# Reshaping a nanobody against a DprA winged helix protein

The target is a DprA winged helix domain-containing protein from Hydrogenophaga, possibly just one domain of it.

Target sequence: MLYTKTPQAWSTLPHPDVLGREAHTVILMANGRRSLRELSLLIGSDVTDLAFELCESGYLQPAAPAAQEQLLNE

Starting nanobody, numbered sequentially like the target: QVQLQESGGGLVQAGESLRLSCAASGGILSDHELGWFRQAPGKEREFVASILSKGVSEYAMDFVKGRFTISRDNSKNTLYLQMNSLKPEDTAVYYCAALPLDDPSPPHPGYLYWGQGTQVTVSS

Backbone model:
Amino acid sequence: MLYTKTPQAWSTLPHPDVLGREAHTVILMANGRRSLRELSLLIGSDVTDLAFELCESGYLQPAAPAAQEQLLNE
Amino acid sequence: QVQLQESGGGLVQAGESLRLSCAASGGILSDHELGWFRQAPGKEREFVASILSKGVSEYAMDFVKGRFTISRDNSKNTLYLQMNSLKPEDTAVYYCAALPLDDPSPPHPGYLYWGQGTQVTVSS
């Protein structure tokens, strides 16, 4: 599953201290093209539970099926 | 690195419209997630609207919903914000922002790009 930013996440981008450094980094990098495995590898720690918490809190969302297909085919 | 330049701001009366432009140079906008932010005097910069690659998903905050439309023209490498039914509360410096889609690096000072901003002033 690929994740993208919600409007709530976009609102945090200029304010890196609102959610803390690791959460902010996950949000910056969640662009509909990176799996949780890729995010974890790039960040250097397992962010699976953090990404799930961000989804539950309304910061991240699954990429729309049509958008996911388009991003994967690029 | 991509450079962003906003234009189209100015002084208008309440109820009027403006279209802001954000032109990119040194890179291709379609390789980025894109958004508009604004900052009123004495306030923190706040999110207005964003658009995903190829315009499949767009989002706008409730305070501008129905009045502002984000769009882009990839052939002109330009992001737009159409602002209708402007209110004095919309007075702010408007910034475009971009995040690279394909940068594999962990975030660094240049990961989130900002333009220099364009002033929009709405008089009552």

None of these binders was made or tested, and every structure and binding outcome is a computed prediction.

## Trial 1: E33Y/G35V/P100S/L101Q

The nanobody's E33 formed a salt bridge with target K5 and lay against W10 and N31. L101 touched target N31 and R33, while G35 and P100 grazed W10 and N31, respectively. The variant should bind far less tightly than the starting design. It had no reliable pose. Losing the salt bridge may have hurt, but the four replacements could not be separated.

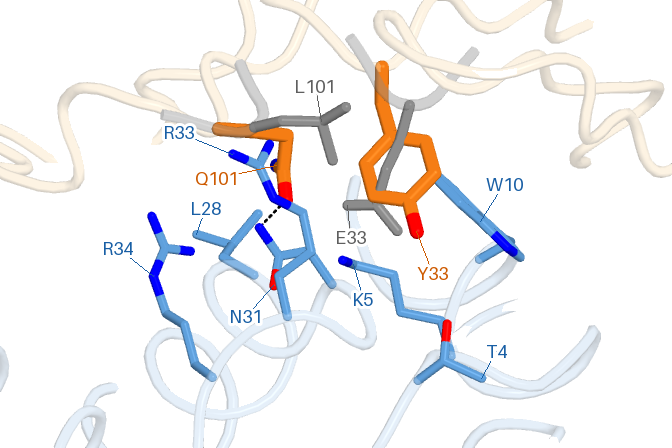
E33Y and L101Q near target K5, W10, N31 and R33, with old side chains in gray, new ones in orange and target residues in blue. The close-ups each come from a single predicted structure, whose polar contacts are dashed; the description keeps to bonds found in a majority of the models.

## Trial 2: V56Y/L112N

In the binder, V56 of CDR2 had no lasting contact, and L112 of CDR3 rested on target L13. The predicted verdict was no real change, and the starting sequence remained the working design. Tyrosine reached target A64 and A67, while asparagine let go of L13, which binder F37 picked up. Gains and losses may have cancelled.

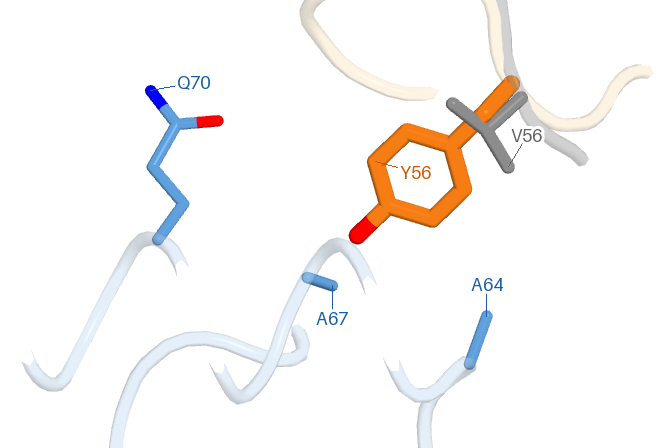
V56Y beside target A64, A67 and Q70.

## Trial 3: L99Q/L101H

These CDR3 leucines lay against target K5 (L99) and target N31 and R33 (L101). Replacing both brought a large predicted loss of affinity. Glutamine hydrogen-bonded to target K5 and the L28 backbone, and histidine kept the backbone bond to N31, but binder Y111 lost hold of target L28 and R34. The new polar bonds perhaps could not repay the lost nonpolar packing.

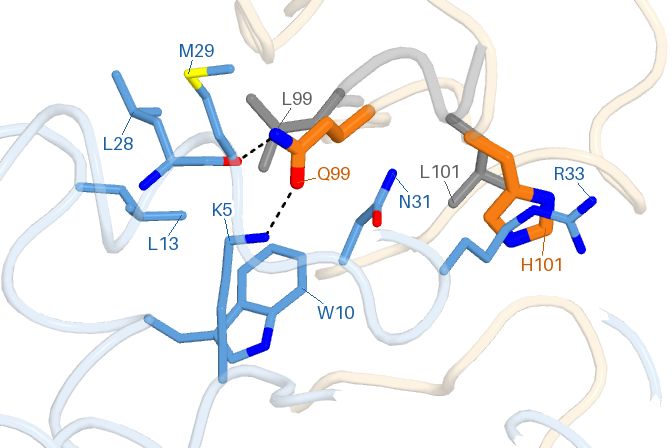
L99Q and L101H among target K5, L28, N31 and R33.

## Trial 4: V56I

Binder V56, which had no steady partner, grew by one carbon. This was a probable improvement, and V56I entered the working design. Isoleucine found no steady partner either. Nearby, binder E58 took over target P7 from Y59 and hydrogen-bonded to target Q61, so the benefit may have come indirectly, from how CDR2 settled.

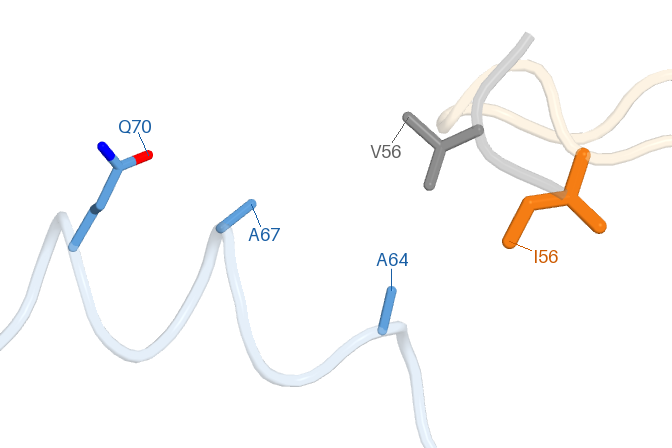
V56I with target A64, A67 and Q70.

## Trial 5: S50H/S53A/L99Q/L101R

In CDR2, S50 hydrogen-bonded to target W10, and S53 to the N31 backbone. In CDR3, L99 touched target K5, and L101 met N31, R33 and R34. In silico, affinity fell far below the working design's, and no dependable pose emerged. Two hydrogen-bonding hydroxyls were gone and an arginine had been placed near the target's own arginines, any of which could have contributed.

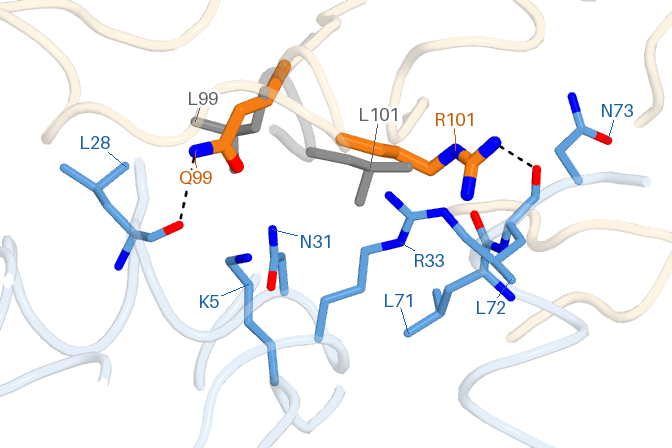
L99Q and L101R with target K5, L28, N31 and R33.

## Trial 6: L99P

Binder L99, resting on target K5, became proline. The predicted result was parity, so the working design stood. The pose shifted, with proline against target W10 and binder P100 against L28. Binder D102 gained a salt bridge to target R34, but the hydrogen bonds from binder R45 and S50 to target H15 and W10 disappeared, apparently an even trade.

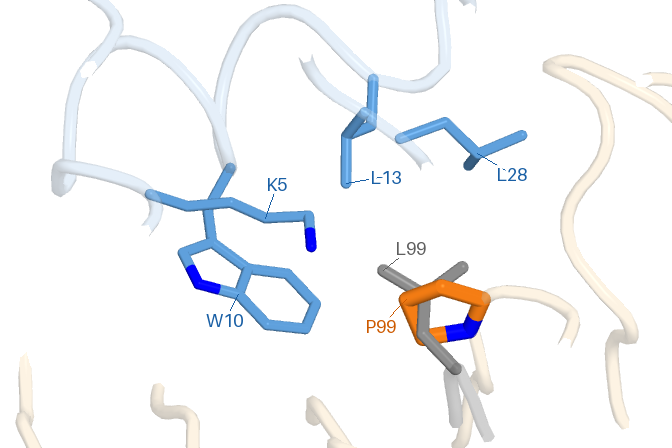
L99P among target K5, W10, L13 and L28.

## Trial 7: L99F

The same leucine, beside target K5, became phenylalanine. This variant should bind much more weakly than the working design. The ring settled on target L28, and binder P107 lost target M29. Those small changes hardly explain the size of the drop, though an aromatic ring may simply be too bulky here.

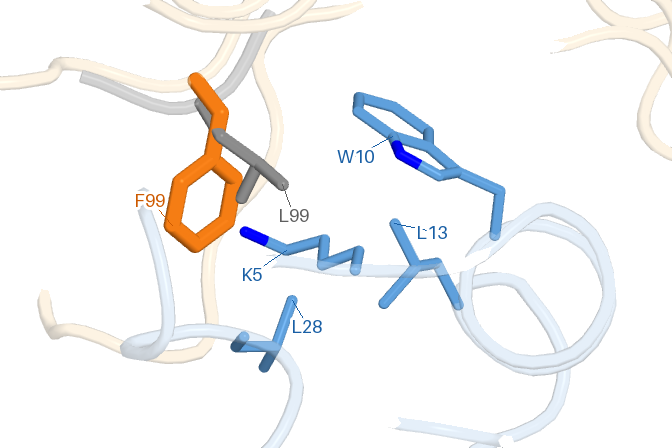
L99F among target K5, W10, L13 and L28.

## Trial 8: G35F/K54F

Binder G35 only brushed target W10, and K54 brushed A64 and A67. With both turned into phenylalanine, the predicted verdict was severe impairment. No convincing pose was found. Glycine may leave room that the target's tryptophan needs, although neither replacement was tried alone.

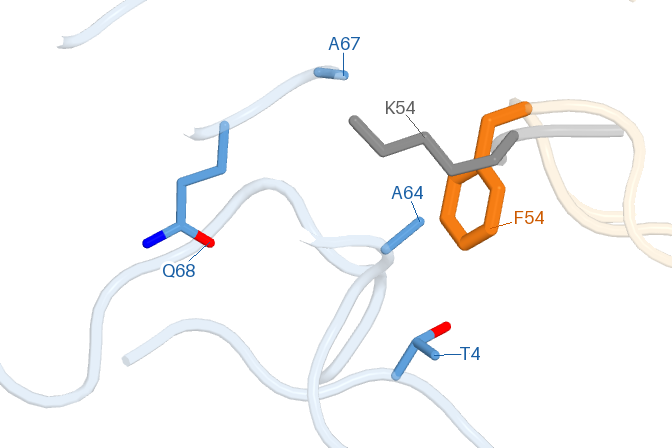
K54F near target A64, A67 and Q68, with the variant laid onto the earlier design's pose.

## Trial 9: L34W

L34, in the binder's CDR1, made only glancing contact with target W10. Tryptophan there gave a predicted loss of affinity. It came no closer to engaging W10, and binder D102 lost its salt bridge with target R33. Position 34 usually points into a nanobody's core, so extra bulk may have disturbed the neighboring loops.

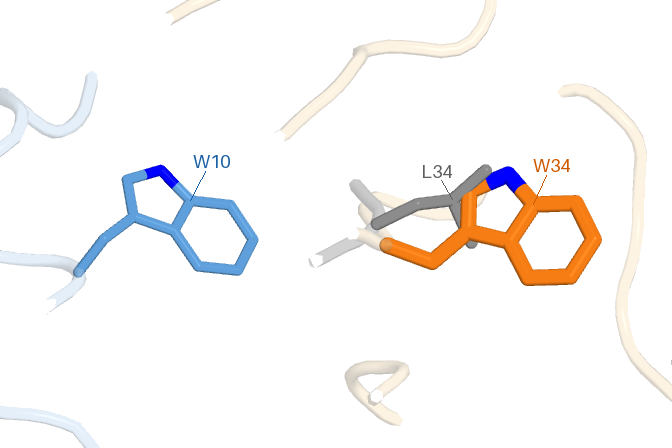
L34W next to target W10.

## Trial 10: L34V/K54N

Binder L34 skimmed target W10, and K54 skimmed A64 and A67. The pair was a probable improvement, and both joined V56I in the working design. Neither new residue touched much. Instead, binder R45, E58 and L99 gained packing on target P14, T6 and W10, respectively, while L101 slipped off R33. The smaller side chains may have allowed closer seating, though their shares are unknown.

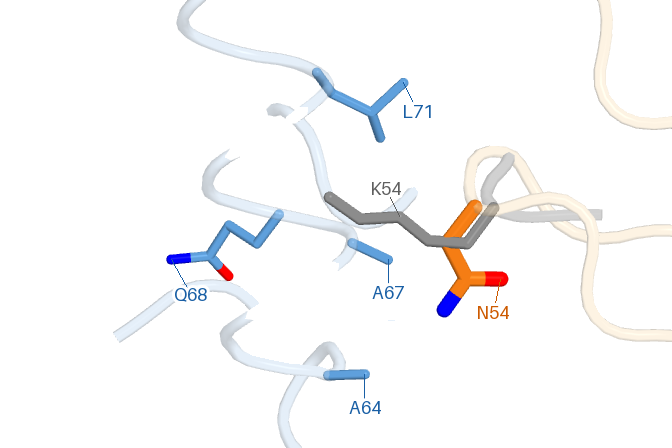
K54N near target A64, A67 and Q68.

## Trial 11: E33D/D103N/P106G/L112N

Binder E33 paired with target K5, and the D103 backbone bonded to R34. P106 grazed target L42, and L112 lay on L13. Computed affinity declined sharply. The pose shifted, D33 paired with target R21, and the other three new residues had no lasting contacts. Aspartate keeps the charge but may be too short to hold K5, one of several possible causes.

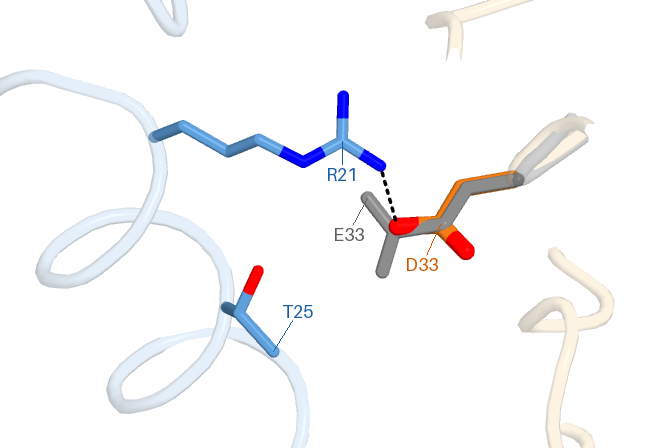
E33D near target R21 and T25, with the old binder laid onto the new pose.

## Trial 12: G35S/D102G

Binder G35 sat at the edge of target W10, and D102 formed a salt bridge with R33. The result was a large predicted loss relative to the working design. The nanobody adopted a different pose, with S35 making no steady contact and G102 just reaching target R21. Either crowding at position 35 or the missing charge could have unseated it.

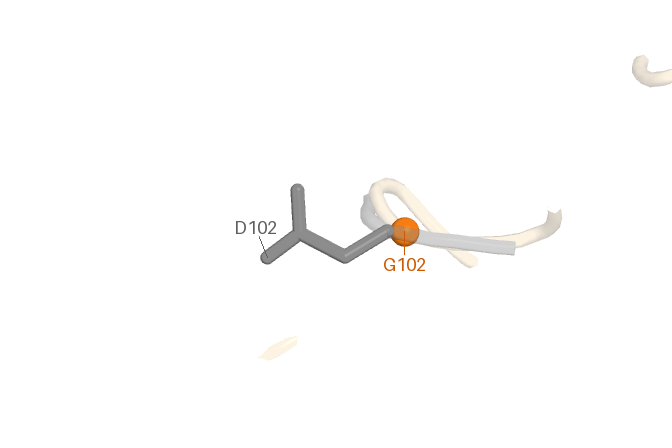
D102G, with the old binder laid onto the new pose and no target residue close enough to draw.

## Trial 13: L52D/D103I

Binder L52 leaned on target W10, and D103 bonded to R34 through its backbone. The variant should bind less tightly than the working design. Aspartate only grazed target T4, isoleucine only grazed L28 and R34, and binder L99 moved from W10 to L28. Stripping nonpolar cover from the tryptophan is a plausible cause, as is the lost bond to R34.

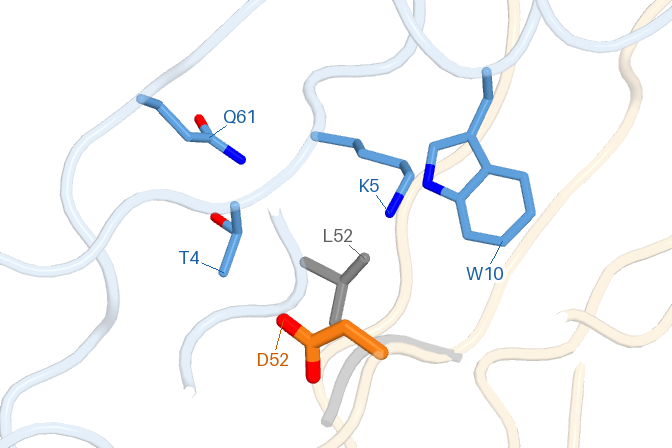
L52D with target T4, K5, W10 and Q61.

## Trial 14: E33S/L52H/S105V/H108F

Binder E33 held target K5 and, like L52, touched W10. In CDR3, S105 and H108 lightly met target L42 and L28, respectively. The predicted verdict was heavy impairment, with no trustworthy pose. As in trials 1 and 11, a large drop accompanied the removal of E33, though again with other replacements alongside.

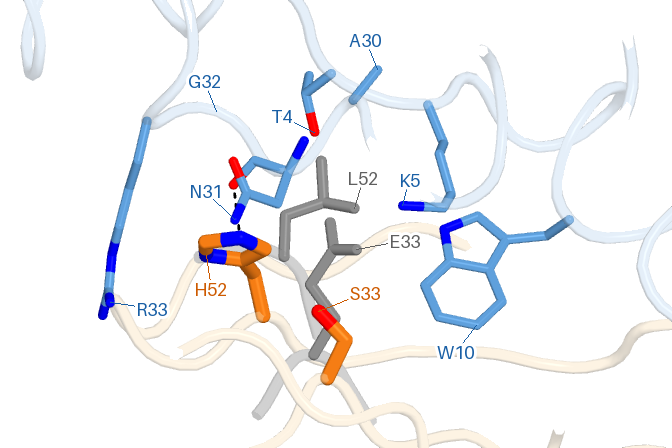
E33S and L52H near target K5, W10 and N31.

## Trial 15: L52G/N54D/L99A/P109H

Binder L52 and L99 both lay against target W10, N54 grazed A64, and P109 had no steady partner. Predicted affinity dropped steeply. In a different pose, D54 bonded to target N31 and R34 but sat near the like-charged E38. A99 met target L28, while G52 and H109 made only faint contacts. Shrinking both leucines probably removed much of the support around W10.

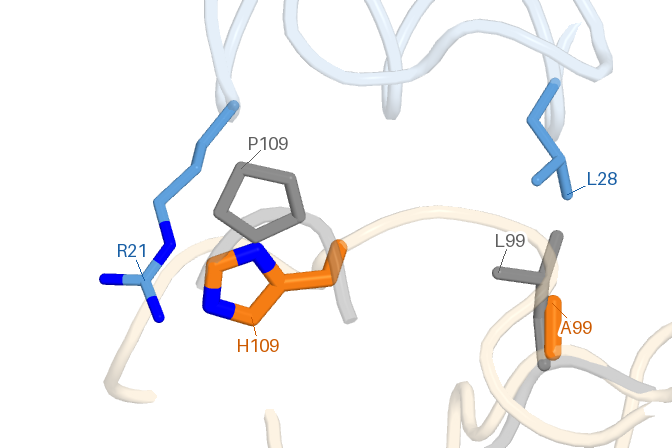
L99A and P109H near target L28 and R21, with the old binder laid onto the new pose.

## Trial 16: E58Q/L99I/H108G/P109R

Binder E58 touched target T6 and P7 and hydrogen-bonded to Q61. L99 lay on target W10, H108 grazed L28, and P109 had no regular contact. The set was a probable improvement, and all four were carried into the working design.

Glutamine kept T6 and P7 but now bonded to the target's K5 backbone, and isoleucine spanned W10 and L28. G108 and R109 lightly touched the target helix bearing T25 and M29, which binder P107 released. A snugger aliphatic fit and the backbone bond could explain the gain, but no replacement was isolated.

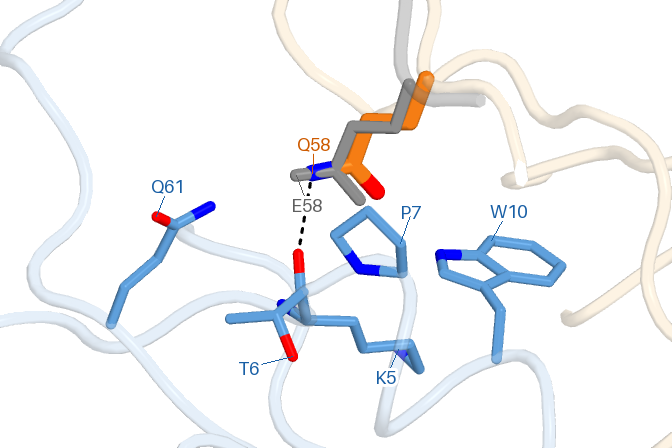
E58Q among target K5, T6, P7 and Q61.

## Trial 17: G35F/G108A

Binder G35 bordered target W10, and G108 skimmed T25, M29, L42 and I43. In silico, affinity fell far below the working design's, and the pose could not be placed with confidence. G35F had fared similarly with a different companion in trial 8, making it the likelier culprit, though G108A was not cleared.

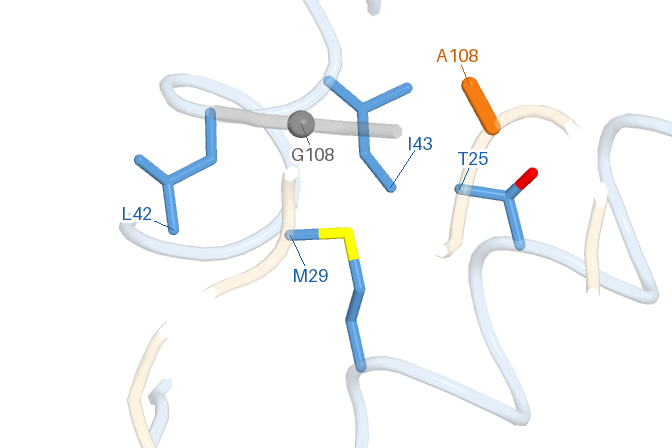
G108A near target T25, M29, L42 and I43, with the variant laid onto the earlier design's pose.

## Trial 18: S53G/L112W

Binder S53 hydrogen-bonded to the target's N31 backbone, and L112 rested on L13 and L28. The result was a large predicted loss. Tryptophan added contact with target P14, but glycine could not keep the serine's bond. Binder Y59 took over target K5 and T6 from Q58, and binder F47 lost P7. The missing hydroxyl, the bulky ring or both may have unsettled the fit.

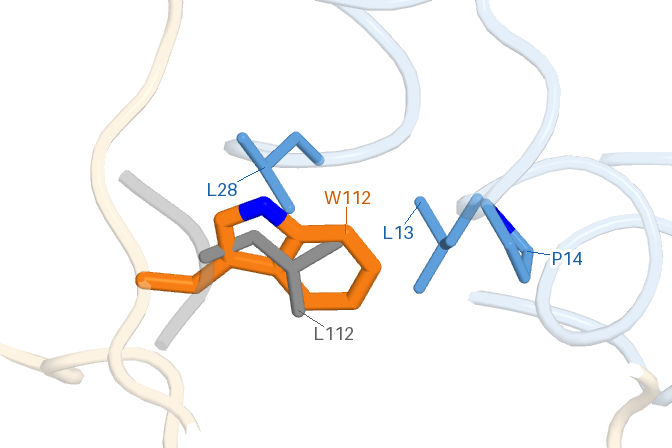
L112W against target L13, P14 and L28.

## What this target wants

The best design came from trial 16 and carried L34V/K54N/V56I/E58Q/L99I/H108G/P109R. It had a confidently modelled interface and was predicted to bind far better than the start.

Final sequence: QVQLQESGGGLVQAGESLRLSCAASGGILSDHEVGWFRQAPGKEREFVASILSNGISQYAMDFVKGRFTISRDNSKNTLYLQMNSLKPEDTAVYYCAAIPLDDPSPPGRGYLYWGQGTQVTVSS

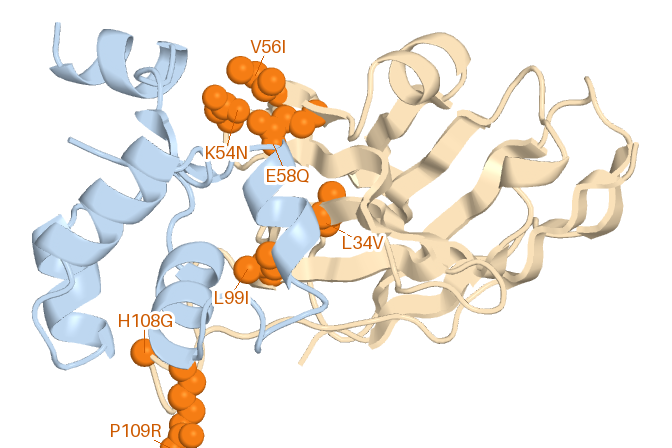
The final complex, with the target in pale blue, the binder in pale orange and side chains that differ from the start as orange spheres.

The predictions favor a largely nonpolar cradle for target W10, built from binder F37, F47, L52 and I99, with S50 supplying a hydrogen bond. Next to it, binder F37 and L112 cover target L13, W114 meets P14, and E44 and R45 meet H15. Position 99 seems to suit a moderately sized aliphatic side chain: leucine and isoleucine served, proline was tolerated, and phenylalanine was strongly disfavored.

Around that center, the models favor keeping the binder's polar anchors: glutamate at 33 for target K5, serine at 53 for the N31 backbone, and glutamine at 58 for the K5 backbone. Binder L101 adds backbone bonds to target N31 and R34. Support for these comes from contacts and combined replacements, so their individual worth is uncertain.

The predictions argue against bulk at binder position 34, against stripping the leucines at 52 and 101, and against filling the space at G35, where every variant with a side chain fared much worse, always alongside other changes. Extra contacts alone did not ensure better predicted binding, and the gains mostly involved modest replacements that left the fit around target W10 intact.